# A nanobody against an ABC transporter ATP-binding protein from Blautia

The starting design is a 124-residue nanobody that rests its CDR2 and CDR3 loops on an ABC transporter ATP-binding protein from Blautia, possibly a single domain of it.

Target sequence: MDEMCLEMCKITRWERGYRLILDHVDFSVHKKEKVLIRGKIQEDIRQMFLVASGVTAAQEGTCRISRAGIIPEQFPDLERMRAMDYLLLPLLTQGYERKQAWEQIKPVVKASTLWEKRMIYVKNLTAYEKVVLLSIAALSTEPEILLAGDGISKMTEEERKKYGTWISGRLADSGMAFAAFGNLWEDILCFDRICEIQNGHLLEIHNTREEKG

Starting nanobody: QVQLVESGGGSVQAGGSLRLSCAASGSISSINAMAWFRQAPGKGREGVAVISGNGYYADAVKGRFTISQDNAKNTLYLQMNSLKPEDTAMYYCAALTYFPGPGVWSHPSLVDYWGQGTQVTVSS

The predicted pose of the binder on its target:
Amino acid sequence: MDEMCLEMCKITRWERGYRLILDHVDFSVHKKEKVLIRGKIQEDIRQMFLVASGVTAAQEGTCRISRAGIIPEQFPDLERMRAMDYLLLPLLTQGYERKQAWEQIKPVVKASTLWEKRMIYVKNLTAYEKVVLLSIAALSTEPEILLAGDGISKMTEEERKKYGTWISGRLADSGMAFAAFGNLWEDILCFDRICEIQNGHLLEIHNTREEKG
Amino acid sequence: QVQLVESGGGSVQAGGSLRLSCAASGSISSINAMAWFRQAPGKGREGVAVISGNGYYADAVKGRFTISQDNAKNTLYLQMNSLKPEDTAMYYCAALTYFPGPGVWSHPSLVDYWGQGTQVTVSS
């Protein structure tokens, strides 16, 4: 539990128009930790997610991350890609053959709402189904850390509760670290640490490890 | 629509270097990542490198190739050093309007716009 899966050192990020979003932010996630990043300004949360996941670069500082699964906030708007085709992409990117990749993920797909929808185009899935799709794809490589953006905010409250139950089961049997980025994650999962972005700084609001000890 | 035009291909002996360029024009504000792919004879297109701020590379080219871009000129580059005969391929510039992360980039199905390609030939 002492190994770091994510380490951000002095991360500084500003946006076009020169707003300082992150100001020399230090942040780490250890093996098996579940950490929430929340905040008043949604764009600040999103930018921290994009830097942590490697989707964009910080202007200053360093970010090191273990082998990661990424659940993006942005939904794919892919014209001719079926759900099954998208689900296979992470393993295909790692060099699996298509048949091999399918055999690895098929049990999880069968246990999800996507089994009946596996031949449906991604753009025609609901927000709930899209986040499940992105989650299965992210988990398929058996990552050391899972990073989740704010896709759940596009669901109904009932769908978020359903998703929370499902993803909780995926997380319970792993040694995987988890970092969630968004205010609504707190409504559906419990976290070891809760951090909040305030005026470009990251503040730890809650830490159950310290409370115990 | 986005148009991509490659240049800089050619023939070189093993151990040599080449620099590929790709000029992007049109509706480029929709592009979230740019990449280089390559296709050897009889094979499918495979990802070489992608950039979305950070650069990411296929294992076969790590340490030898560097992807970069000049946003002011809307130009993507691939610096290829220590070239090997197995690098012989048609190289394609690619643009992605959806970039889900560095672990899911290198499959051709994610590419929205392709260039026409530029040939790189490496002789032993």

Numbering runs sequentially along each chain and follows no antibody scheme. In CDR2, S52, N54 and Y56 hydrogen-bond to the target backbone from G54 to T56. In CDR3, Y98 lies against target Q74, F75, P76 and Y86, and F99 meets target V55. Binder V104, H107 and L110 gather around target L89.

All structures and binding effects here come from calculation, not experiment. Each mutant is built on and compared with the template, the best design so far.

## 1. N32→D

Binder N32, in CDR1, only grazes target Q74. With aspartate in its place, predicted affinity is far lower. The mutant has no reliable pose, so contacts cannot explain the loss, although the similar size of the two residues suggests that charge is responsible.

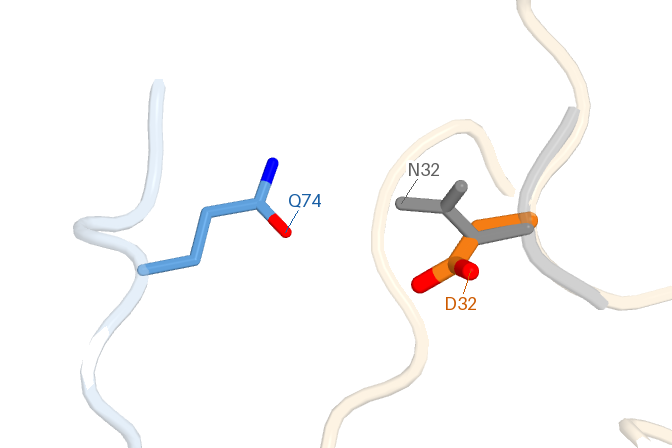
N32→D overlaid on the template's pose near target Q74, with the old side chain gray, the new one orange and target residues blue. Only one of the repeated predictions is pictured each time, with dashes for its possible hydrogen bonds; a bond that most other predictions lack is treated as absent in the text.

## 2. G103→S

Serine replaces CDR3 residue G103, which brushes target P90 and T93. The mutant ranks worse. Serine keeps those faint contacts and adds an equally faint one with target A68, perhaps too little to repay the loss of glycine's backbone freedom.

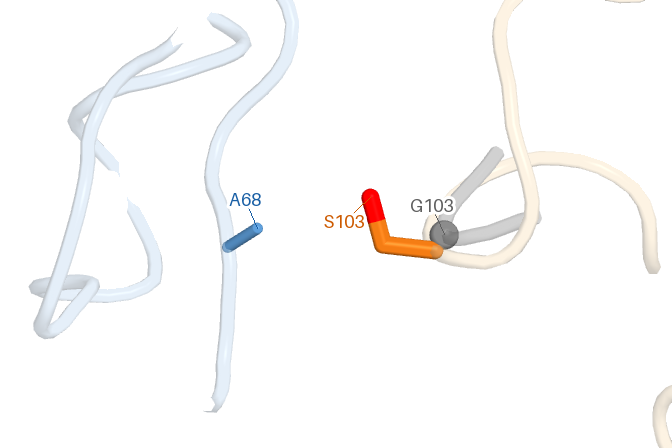
G103→S beside target A68.

## 3. V104→F

Binder V104, which rests on target L89 and P90, becomes phenylalanine. The modelled interface improves, and this mutant becomes the template. The ring retains both contacts and also reaches target Y86 and T93, so it probably buries more of this largely nonpolar helical surface.

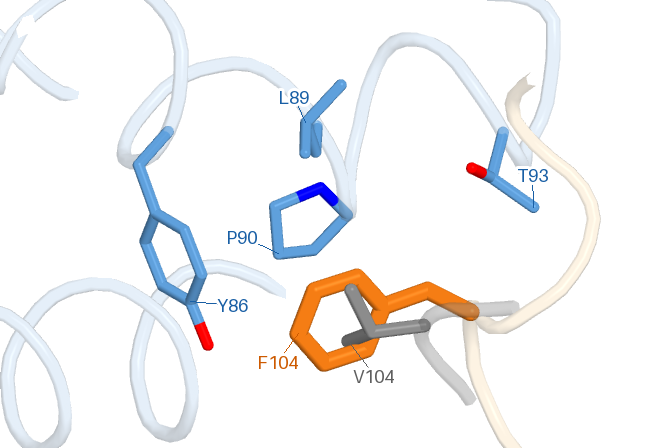
V104→F with target Y86, L89, P90 and T93.

## 4. S52→D

In CDR2, S52 hydrogen-bonds to the backbone of target V55. Substituting aspartate brings a large predicted loss. No dependable pose emerges. A carboxylate is bulkier than a hydroxyl, cannot donate a hydrogen bond and is costly to strip of water, any of which could matter so near the target backbone.

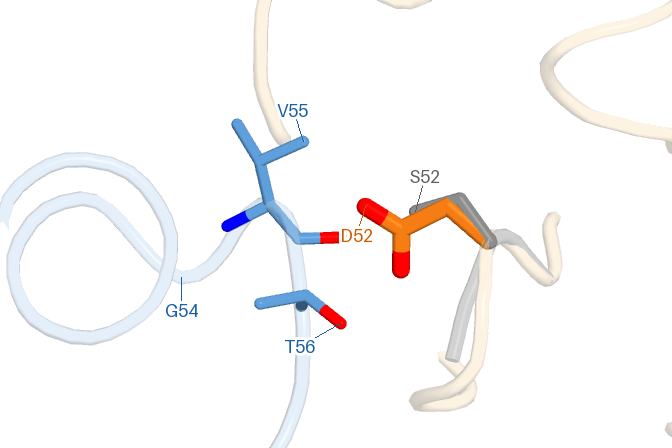
S52→D overlaid on the template's pose, with target G54, V55 and T56.

## 5. S109→D

Aspartate replaces binder S109, which lightly touches target M81 and L89. Predicted affinity is essentially unchanged, and the template keeps serine. The aspartate sits more closely against M81, but the cost of a charge beside a nonpolar side chain may cancel the benefit.

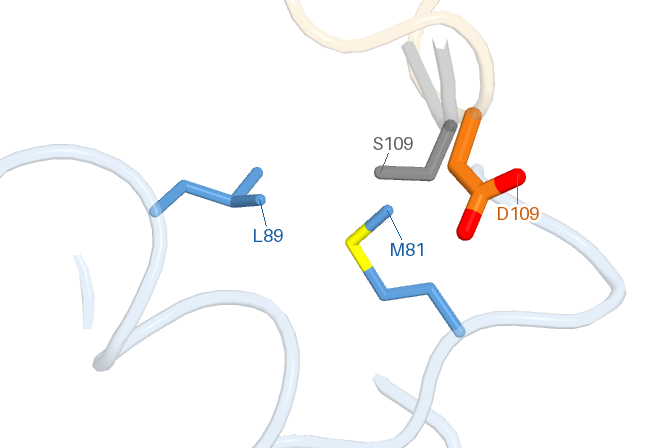
S109→D near target M81 and L89.

## 6. Y98→V

Binder Y98 lies across target Q74, F75, P76 and Y86 and hydrogen-bonds to Y86. With valine there, the mutant scores far below the template. Its placement is uncertain, plausibly because a short, branched side chain can neither span that surface nor supply the hydroxyl.

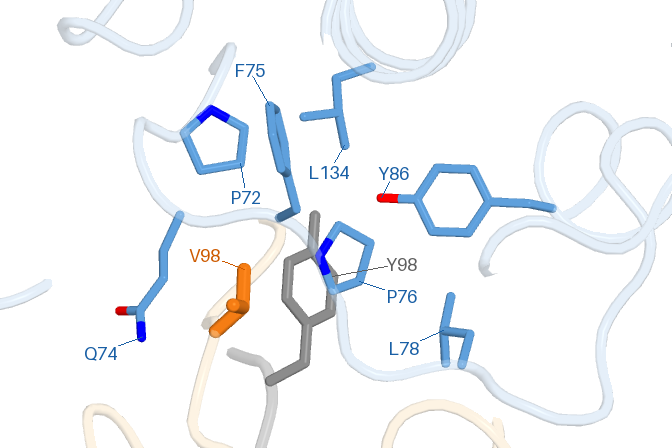
Y98→V among target residues including Q74, F75, P76 and Y86.

## 7. G103→N and D112→N

Two CDR3 residues become asparagine: G103, in slight contact with target T93, and D112, in slight contact with target L78. The modelled interface deteriorates sharply.

The nanobody adopts a different pose, with N103 bonding to the backbone of target S53 and G54, and N112 to target Q74 and the D77 backbone. These bonds belong to another arrangement and do not simply add to the old interface. Neither substitution can be blamed alone.

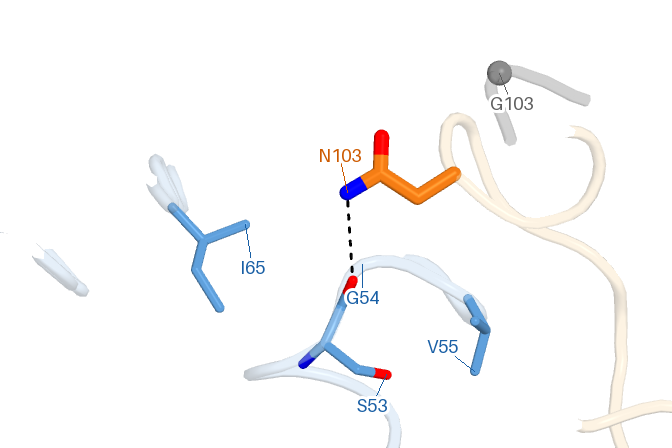
G103→N with the template overlaid on the new pose, near target S53, G54, V55 and I65.

## 8. S52→V and N54→H

Valine replaces binder S52, bonded to the target V55 backbone, while histidine replaces binder N54, which bonds to the target T56 backbone and leans on A57. Predicted affinity is much lower. The new side chains still touch V55 and A57, but both hydrogen bonds are gone, suggesting that packing is a poor substitute here.

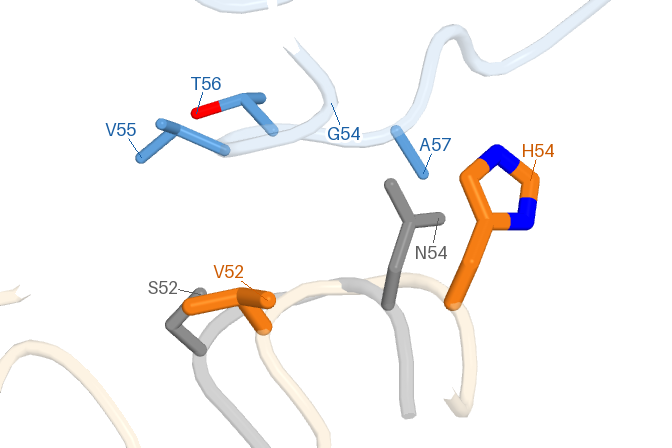
S52→V and N54→H with target G54, V55, T56 and A57.

## 9. N32→D and S52→R

In the current template, N32 hydrogen-bonds to target Q74, and S52 to the target V55 backbone. Changed to aspartate and arginine respectively, they give a mutant that ranks far worse. It cannot be placed reliably. N32→D was already unfavorable alone, so arginine's share is unknown, though it seems too long for the serine's niche.

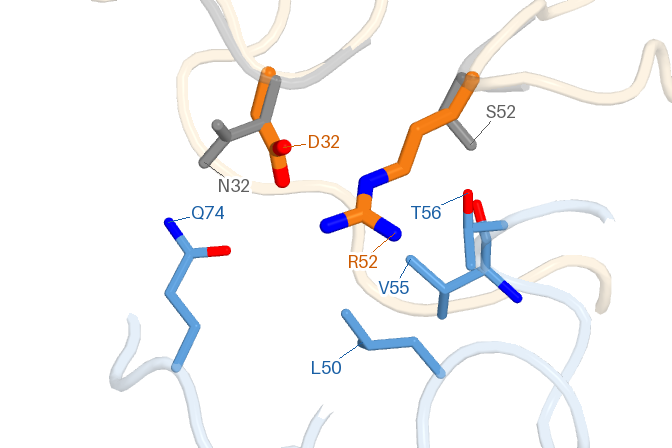
N32→D and S52→R overlaid on the template's pose, with target L50, V55, T56 and Q74.

## 10. S52→L

Leucine takes the place of binder S52, the hydrogen-bond partner of the target V55 backbone. The predicted loss is large. Leucine presses against V55 without bonding, and binder N54 loses its contact with target A57, although binder L110 gains one with target L78. The missing hydroxyl and added bulk probably unsettle CDR2.

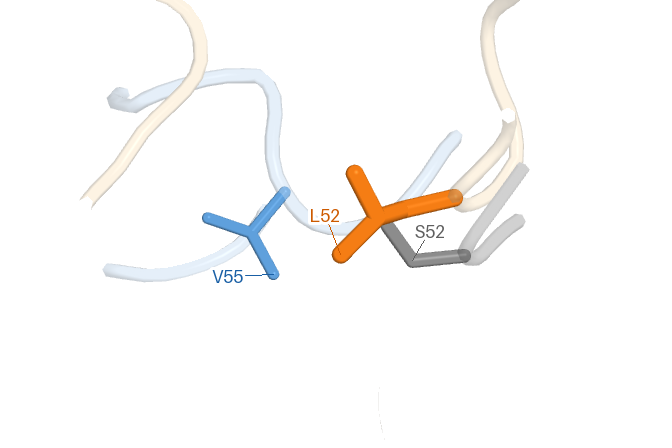
S52→L beside target V55.

## 11. S109→I and L110→M

Binder S109, which skims target M81 and L89, becomes isoleucine, and L110, which rests on target L89, becomes methionine. Predicted affinity is higher, and both substitutions enter the template.

I109 fits against target R80, M81 and D85, M110 keeps L89, and both bond to R80 through their backbones. Binder Y98 trades its bond to target Y86 for one to the Q74 backbone and reaches L78, while binder P100 meets target P72. CDR3 appears better seated overall, but the credit cannot be divided between the substitutions.

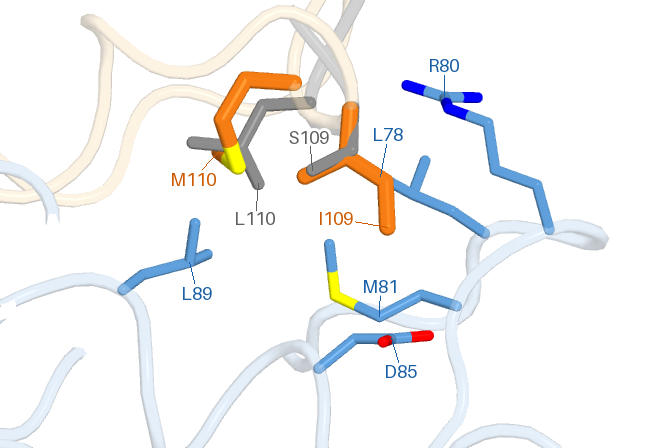
S109→I and L110→M with target L78, R80, M81, D85 and L89.

## 12. S52→I and N54→G

Binder S52 bonds to the target backbone at V55, and binder N54 does so at G54 and T56 while touching A57. With isoleucine and glycine in their respective places, the mutant scores far below the template.

Isoleucine merely contacts V55, and the glycine finds no steady partner. Binder Y56 also stops packing against target G54, and binder S106 loses a bond to target T93. The broken CDR2 network is the likely cause.

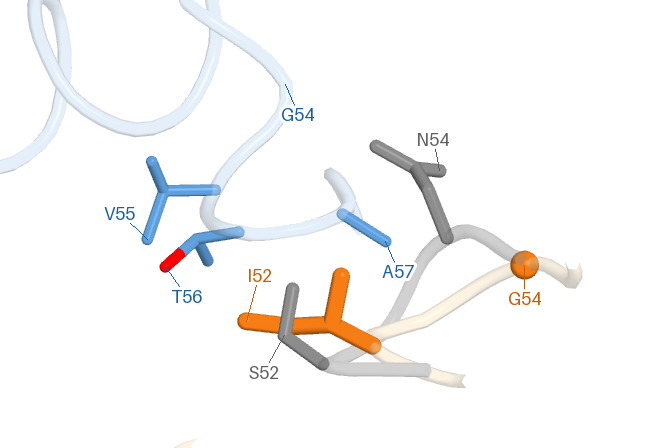
S52→I and N54→G facing target G54, V55, T56 and A57.

## 13. Y98→N and I109→L

Asparagine replaces binder Y98, which covers target Q74, F75, P76 and L78, and leucine replaces I109, which contacts target R80, M81 and D85. The modelled interface deteriorates greatly.

N98 bonds to Q74 but packs only against P76, and L109 makes just glancing contacts. Binder N54 and M110 lose hydrogen bonds too. Removal of the ring is a plausible cause, given Y98→V, but the leucine may contribute.

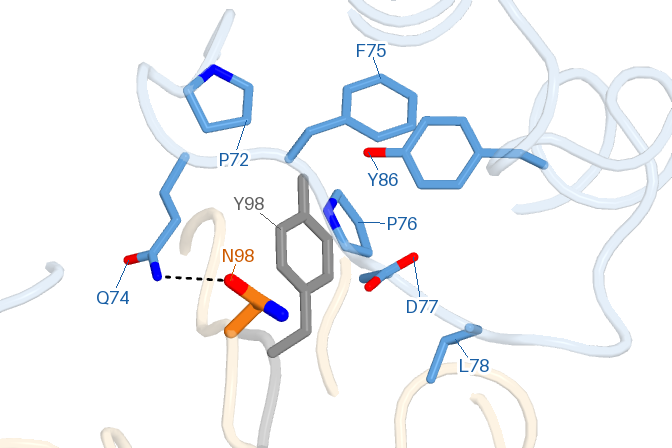
Y98→N among target residues including Q74, F75, P76 and L78.

## 14. F104→D

Binder F104, lying on target Y86, L89 and P90, becomes aspartate. The result is a large predicted loss. No trustworthy pose is found, consistent with the cost of putting a charge on a hydrophobic patch.

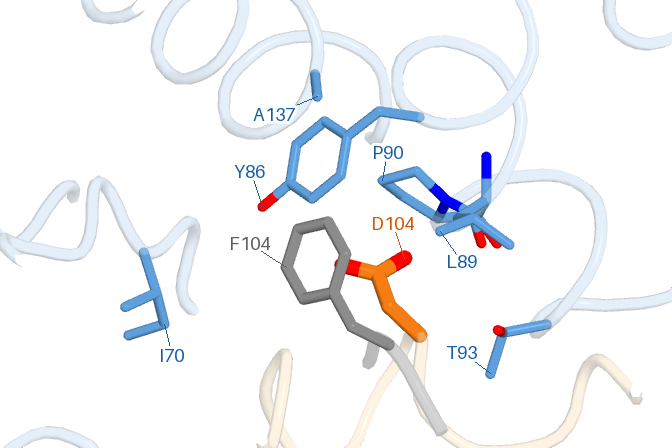
F104→D overlaid on the template's pose, with target residues including Y86, L89, P90 and T93.

## 15. P100→L

Leucine replaces binder P100, which sits against target P72. The mutant ranks far worse. Leucine reaches further, adding target P76 and Y86, but binder N54 and Y98 lose their bonds to the backbone of target G54 and Q74 respectively. Proline may hold CDR3 in a shape worth more than the extra packing.

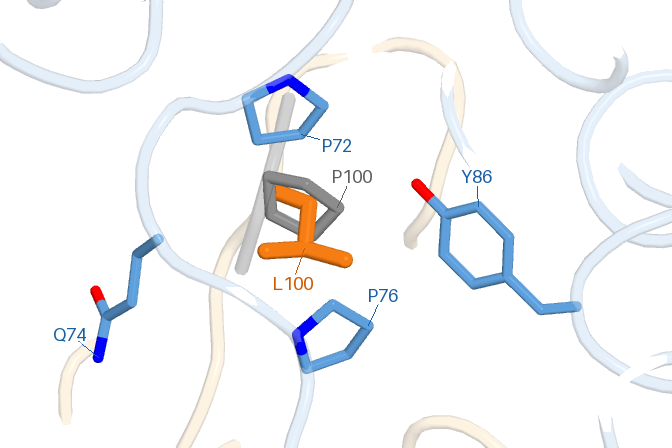
P100→L with target P72, Q74, P76 and Y86.

## 16. F104→I

The ring of binder F104, on target Y86, L89 and P90, is exchanged for isoleucine. This yields a predicted gain, and the mutant becomes the template.

I104 touches the same residues, while binder I109 gains target L89 and binder S106 loses its bond to target T93. These contacts do not clearly explain the gain. Isoleucine may cover more than valine while fitting more easily than phenylalanine.

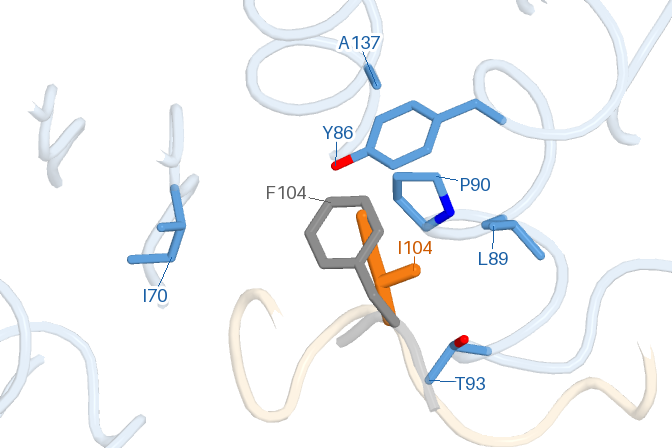
F104→I with target residues including Y86, L89, P90 and T93.

## 17. D112→T

Binder D112 now forms a salt bridge with target R80. With threonine instead, predicted affinity is lower, so aspartate stays. Threonine only grazes target L78, binder I109 loses its hold on R80, and binder Y98 leaves L78, although binder N32 gains a bond to target Q74. The salt bridge probably helps position R80 for the neighboring loop residues.

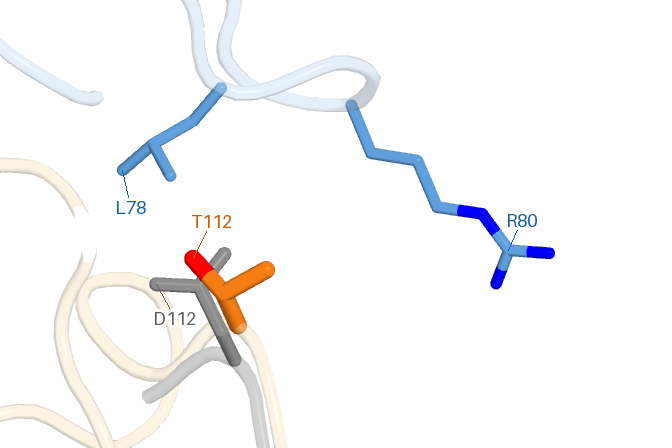
D112→T near target L78 and R80.

## The resulting design and what the target wants

The best design is mutant 16, which carries V104→I, S109→I and L110→M. It ranks far better than the starting nanobody, and its interface is predicted with confidence.

Final nanobody: QVQLVESGGGSVQAGGSLRLSCAASGSISSINAMAWFRQAPGKGREGVAVISGNGYYADAVKGRFTISQDNAKNTLYLQMNSLKPEDTAMYYCAALTYFPGPGIWSHPIMVDYWGQGTQVTVSS

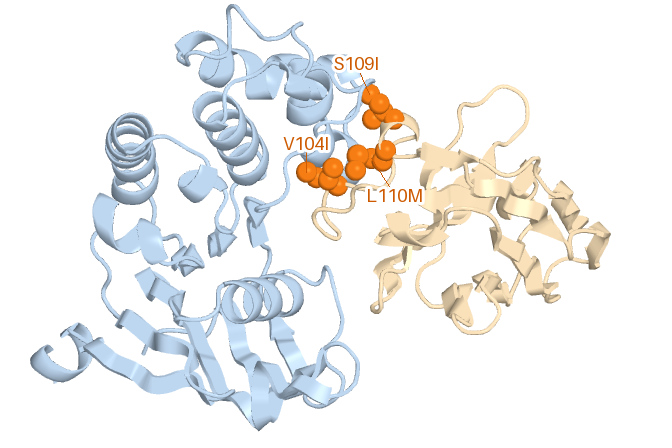
The final complex, with the target pale blue, the binder pale orange and side chains that differ from the start as orange spheres.

Along the target backbone from G54 to T56, the predictions favor hydrogen-bonding side chains: serine at binder position 52, supported by N54 and Y56. Every mutant that replaces S52 ranks far worse. The case for its neighbors is less direct, since N54 changes only alongside S52 and Y56 is never varied.

In CDR3, they favor tyrosine at 98 across target Q74 to L78, and a hydrophobic residue at 104 against target Y86, L89 and P90, with isoleucine the best of those tried. The binder pair I109 and M110 extends the packing toward target M81, while target R80 is held by the backbone of binder residues 109 to 111 and the negative charge of D112. Binder P100 and G103 are preferred too, possibly for loop shape.

The predictions disfavor bulk or charge at binder position 52, aspartate at 32 or 104, a small residue at 98, and extra packing bought at the expense of hydrogen bonds to the target backbone.